Designing a minibinder for a Leptospira HicB antitoxin

A tyrosine on one of the target's helices lies between two helices of the starting binder, offering its aromatic ring to both. The target is a HicB family antitoxin from a Leptospira type II toxin-antitoxin system, and the binder is a 71-residue minibinder with three helices. All structures and binding outcomes here are computed, not measured.

Target sequence: MSHSSSIIPIHAKEFFSNNNGKILSLPVLVYRISDDEDHLIYVEVLSYGILGSGRDFQEAVDDLIETLKLYIEKVSSTPKIISVTQSSDVKIEKYKELFFKEKLNASGDNSNSKNIDELKSIDPTKLQIAI

Starting binder sequence: MTYREFRRERRRLRRELAAADPDEAVDIFERMERFRADTDHERFGEPPPPLLPVRFSPETVQAIIEAVRRL

In silico complex, binder last:
């Protein structure tokens, strides 16, 4: 515990897709790690724990896309159910913190404790995967 | 393991995935997921999350790519 790395969140993004009445939530966290000596940027899809890294944001995104393209080419062509592990809870908690900050900023300057509590009850990282 | 070693091993597994037949690819992907989860446990002290069964349709992965491109 005292020797654990820390997640330094940069951006929290979310994509929603409606697939035959099922909503796919796709939370994405952009972050650094406190004791990474190369100071890389990481971009991670938290639902599946798929990530990319790079010296800057665009390199990290390109690295992630390269991996996702391989998943299409090699894995999605197989009609199999596969086992995934979603991202670790520490990453999900940092995503929630940043997501709530961004929602509050978008709501303007009229935030109060009721509005904050309503936003905190939303769980934008809840995974909904088609069957 | 250092962060450079983590990145090196992740790239090695990705090269294995790129060279794999479709039957091998699922195993390699699951090893990549396990490797990331094990590294997170070591670094952050979190127990690994449970395994979730999913089907990665091409449509789902393409939607992920499109979402990531809009970041």
């Amino acid at each position: 515990m005292s020797h654990s790395s820390s997640i330094i969140p940069i951006h929290a993004k979310e994509f929603f897709s409606n697939n035959n009445g099922k909503i796919l939530s796709l939370p994405v966290l952009v972050y650094r790690i406190s004791d990474d000596e190369d100071h890389l940027i990481y971009v991670e899809v938290l639902s599946y724990g798929i990530l990319g890294s790079g010296r800057d944001f665009q390199e990290a995104v390109d690295d992630l896309i390269e991996t996702l393209k391989l998943y299409i080419e090699k894995v999605s062509s197989t009609p199999k159910i596969i086992s995934v592990t979603q991202s670790s809870d520490v990453k999900i908690e940092k995503y929630k913190e940043l997501f709530f900050k961004e929602k509050l900023n978008a709501s303007g300057d009229n935030s109060n404790s009721k509005n904050i509590d309503e936003l905190k009850s939303i769980d934008p990282t809840k995974l909904q995967i088609a069957i | 393991m250092t962060y450079r070693e983590f990145r090196r091993e992740r790239r090695r597994l990705r090269r294995e995935l790129a060279a794999a037949d479709p039957d091998e690819a699922v195993d390699i992907f699951e090893r990549m997921e396990r490797f990331r989860a094990d590294t997170d446990h070591e670094r952050f002290g979190e127990p690994p999350p449970p395994l979730l069964p999913v089907r990665f349709s091409p449509e789902t992965v393409q939607a992920i790519i499109e979402a990531v491109r809009r970041l």

Each trial mutates the best design so far, and only improvements carry forward.

Q: Would the A19W/P58T variant outcompete the starting binder for the target?

A: Plausibly not; they look evenly matched in the prediction. The binder's loop residue W19 finds no steady partner, while T58 in helix 3 trades packing against target S76 for a hydrogen bond to it.

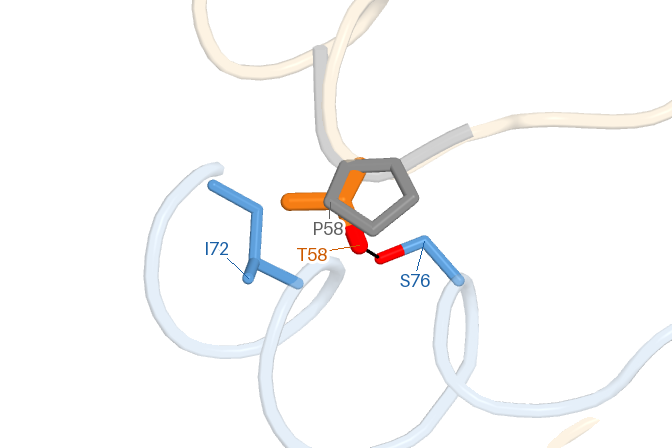
P58T near target I72 and S76, with the old side chain gray, the new one orange and target residues blue. Each close-up shows one of several predicted models, with close polar atoms joined by dashes; the description keeps to bonds found in a majority of the models.

Q: If R10M/A67I went into the binder, would the complex be more or less stable?

A: About equally stable, as modelled. In helix 1, M10 gives up arginine's contacts with target L51 and D63. In helix 3, I67 reaches beyond target F15 to S17 and L26. Loss and gain may cancel.

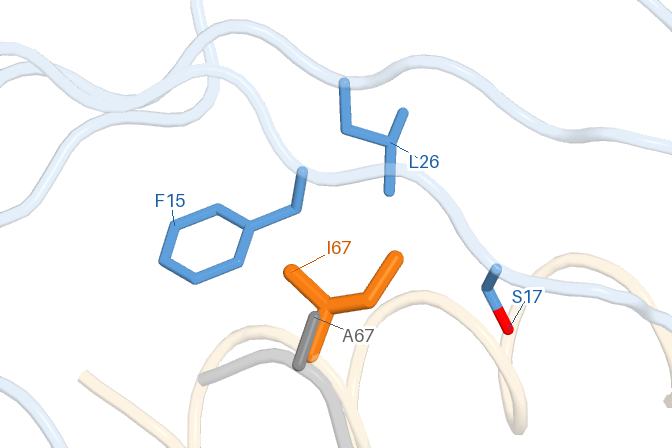
A67I with target F15, S17 and L26.

Q: If you tried E33P/D40P, what outcome for binding would you anticipate?

A: A predicted decline. These helix 2 positions lose their hold on target V84, T85, S88 and K91. Proline lacks a backbone amide hydrogen, so either mutation may also distort the helix.

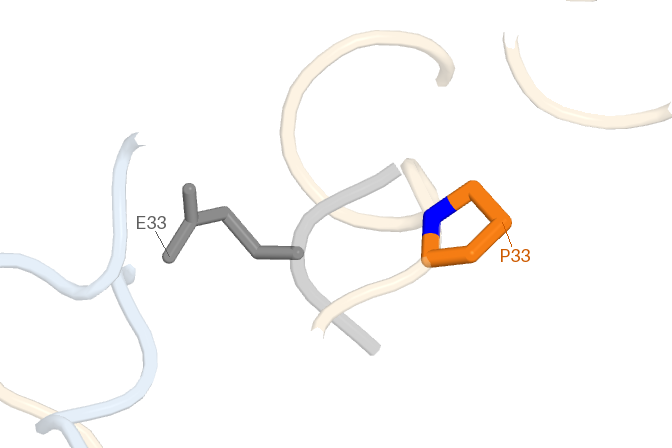
E33P, with the old binder laid onto the new pose.

Q: Would L51P outcompete the best design so far?

A: Plausibly not; a tie is predicted. The binder's loop leucine rests against target S83, whereas proline only grazes that stretch, suggesting a dispensable contact.

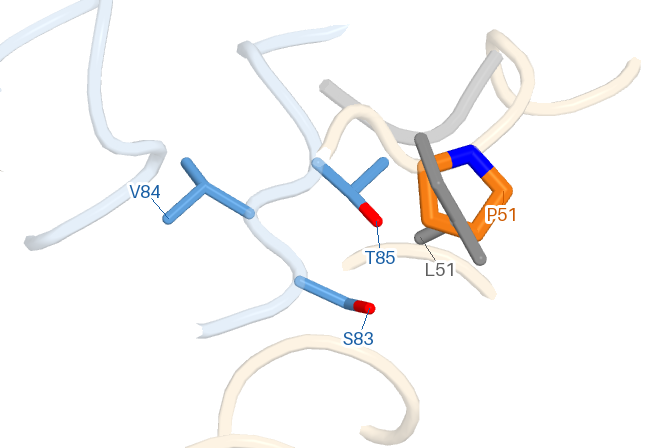
L51P beside target S83, V84 and T85.

Q: Would E33N/I65L make the complex more or less stable?

A: Predicted stability is about equal. Binder N33 adds hydrogen bonds to target T85 and the Y48 backbone, and L65 in helix 3 adds contact with the target's own I65. Small packing losses elsewhere may offset these.

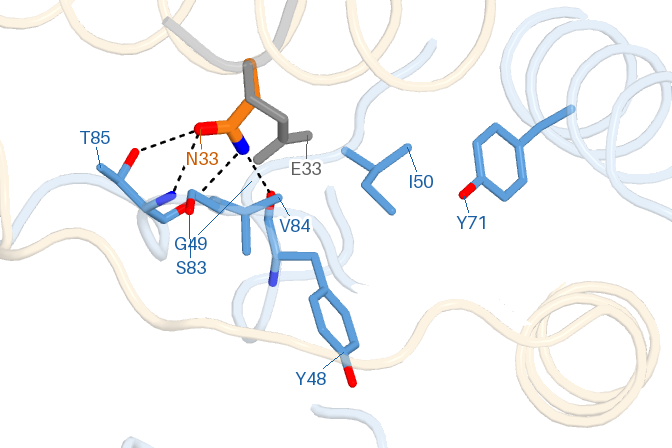
E33N near target Y48, V84 and T85.

Q: What would you anticipate from P22I?

A: Essentially no change in predicted binding. Isoleucine in helix 2 settles against target T78, a polar loop residue that probably offers little greasy surface to bury.

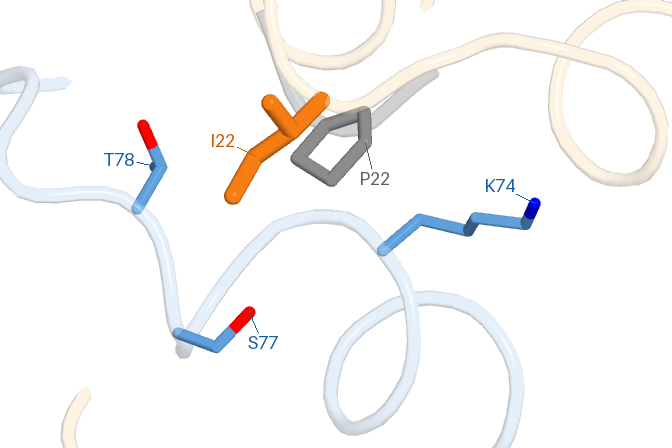
P22I with target K74, S77 and T78.

Q: Would Y3L/F56Y outcompete the best design so far?

A: Plausibly not; they are modelled as evenly matched. In helix 1, L3 still touches target I33 but loses hydrogen bonds to S5 and D35. The binder's loop residue Y56 gains target Y71 and V84 while losing a backbone hydrogen bond to S76.

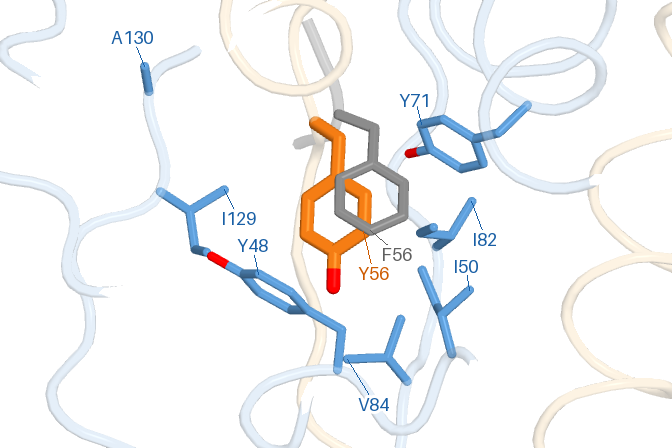
F56Y among target Y48, Y71, I82 and V84.

Q: If Y3W went into the binder, would the complex be more or less stable?

A: More stable by prediction, so Y3W carries forward. Tryptophan preserves the hydrogen bonds to target S5 and D35 and the packing against I33, D35 and D36. It adds packing against S5 and a backbone hydrogen bond to E37. Its broader ring probably covers this partly polar surface better.

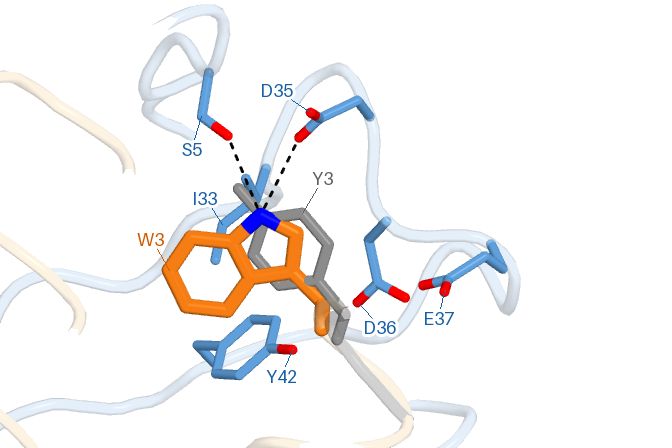
Y3W with target S5, I33, D35, D36 and E37.

Q: If you tried R7K/P22V, what would you anticipate?

A: Essentially no predicted change. In helix 1, K7 still touches target L40 but loses salt bridges to D36 and D38 and a hydrogen bond to Y42. Binder V22 makes no lasting contact. The contacts do not explain this tolerance.

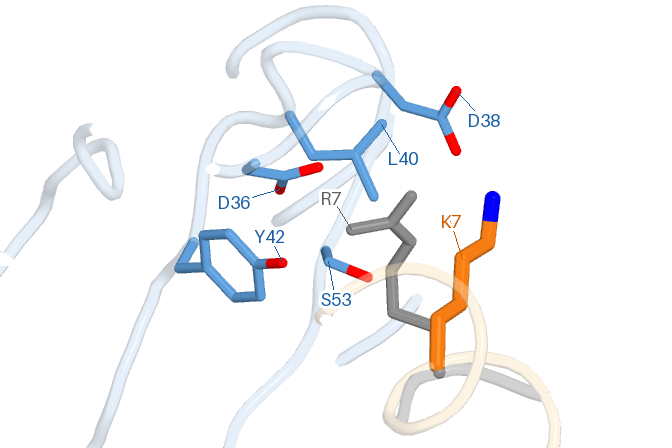
R7K near target D36, D38, L40 and Y42.

Q: Would V68A outcompete the best design so far?

A: Yes, it is predicted to, and V68A is kept. In helix 3, valine touches target L64 and I65, whereas alanine touches F15 and I65. Binder I64 also gains target F15, and binder R70 hydrogen-bonds to the target's F16 backbone. The smaller side chain may let the helix settle closer.

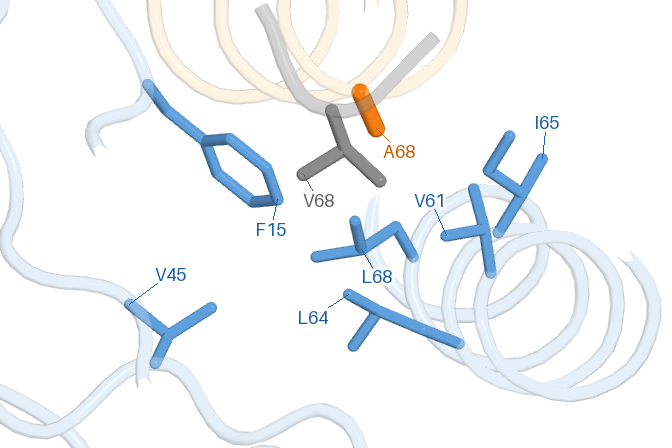
V68A among target F15, L64 and I65.

Q: With A18L/D40I, would the complex be more or less stable?

A: About equally stable in the model. In helix 1, L18 repeats alanine's contacts with target L70 and K74. Binder I40 gives up bonds to target S88 and K91, but removing a negative charge near target E44 may compensate.

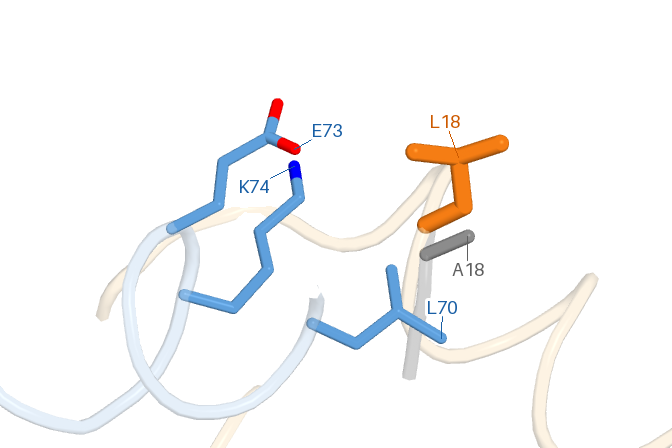
A18L beside target L70, E73 and K74.

Q: What outcome would you anticipate from V26A?

A: Essentially no change in computed binding. Shortening this helix 2 side chain leaves it only brushing target K80 and I82, so valine's packing there seems to matter little.

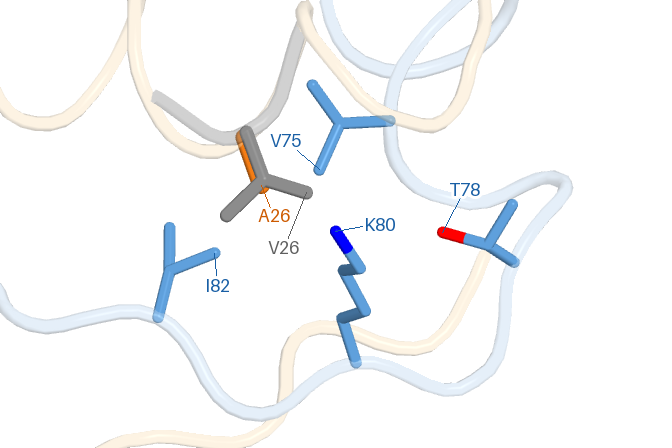
V26A near target V75, K80 and I82.

Q: Would A18T outcompete the best design so far?

A: Plausibly not; the predictions are level. Threonine loses contact with target L70 but retains the hydrogen bond to K74, which uses the binder's backbone and survives with every side chain tried.

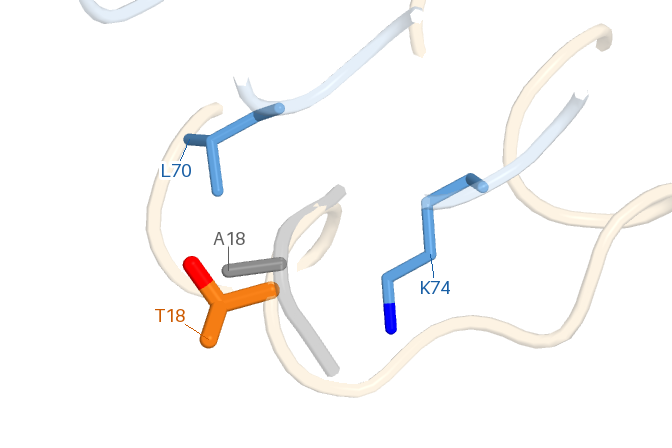
A18T with target L70 and K74.

Q: If E33N/P58R went in, would the complex be more or less stable?

A: More stable, as predicted by the model, and both mutations are kept. Binder N33 again adds hydrogen bonds to target T85 and the Y48 backbone. Binder R58 leaves target S76 to lie against I72 and S77, hydrogen-bonding to the I72 backbone. Both offer donors suited to exposed carbonyls, but neither is tested alone, and E33N/I65L earlier brings no gain.

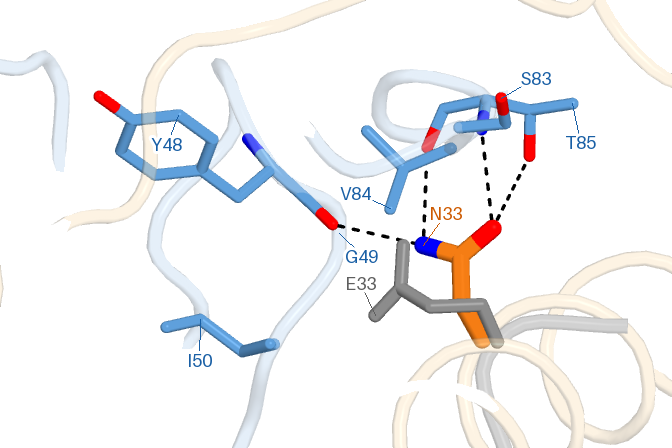
E33N among target Y48, G49, V84 and T85.

Q: If you tried E46D, what would you anticipate?

A: Essentially no predicted change. The shorter loop residue adds hydrogen bonds to the backbone of target D89 and V90. These may merely replace bonds to water.

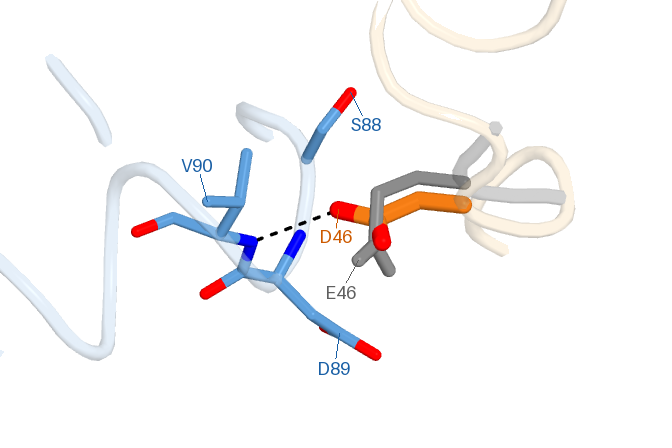
E46D beside target S88, D89 and V90.

Q: Would F56Y alone outcompete the best design so far?

A: No, it is expected to lose. Tyrosine retains target Y48 and Y71 but loses packing against I50, L68 and I82 and backbone hydrogen bonds to Y71 and K80. Its hydroxyl may fit this greasy pocket poorly. The earlier tie with Y3L starts from a design where F56 has fewer contacts to lose.

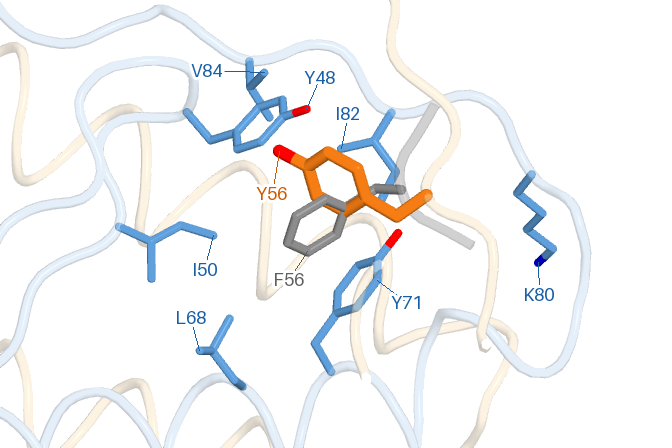
F56Y among target Y48, I50, L68, Y71 and I82.

Q: Would W3R make the complex more or less stable?

A: Less stable, by prediction. Arginine forms a salt bridge with target D35 but loses I33, while binder R7 loses bonds to target D36 and Y42. A matching charge apparently cannot replace the broad ring.

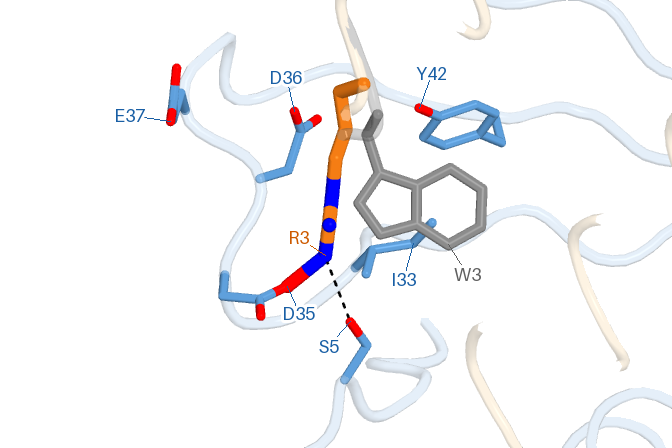
W3R near target S5, I33, D35 and D36.

Q: What would you anticipate from D40E/I64L?

A: A decline in predicted binding. Binder E40 keeps aspartate's partners, while L64 in helix 3 loses target L26 and Y48. Leucine's different branching may fit less well, though the two mutations are not tested separately.

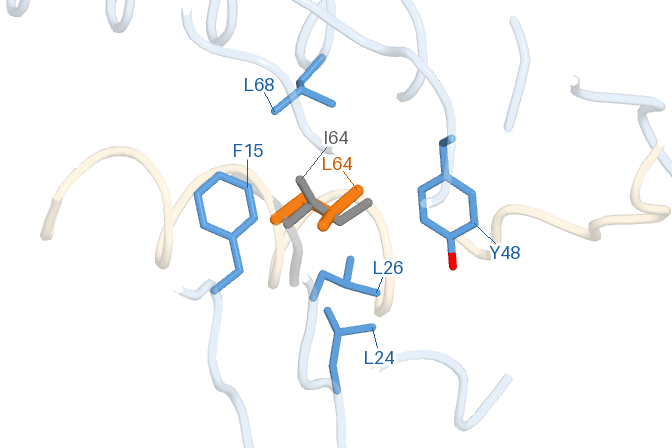
I64L among target F15, L24, L26, Y48 and L68.

The best design overall carries Y3W/E33N/P58R/V68A. It is predicted to bind far better than the start, with a confidently modelled interface.

Final binder sequence: MTWREFRRERRRLRRELAAADPDEAVDIFERMNRFRADTDHERFGEPPPPLLPVRFSRETVQAIIEAARRL

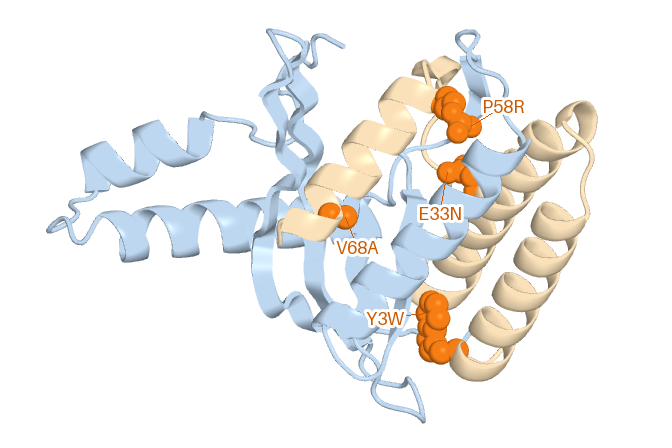
The final complex, with the target pale blue, the binder pale orange and the mutated side chains as orange spheres.

The predictions favor a closely fitted hydrophobic core. Binder F29 and F56 meet the target's helical tyrosine, Y71, along with I50, L68 and I82, while binder I64 and a small alanine at 68 sit against target F15. At binder position 3, they favor tryptophan, which combines broad packing with hydrogen bonding. Binder N33 and R58, both donors to the target's backbone, are favored as a pair.

Binder positions 18, 22, 26, 46 and 51 tolerate the substitutions tried, and extra contacts alone do not ensure a predicted gain. The predictions argue against arginine at binder position 3, tyrosine at 56 once that pocket is closely packed, the D40E/I64L pair, and paired prolines within helix 2.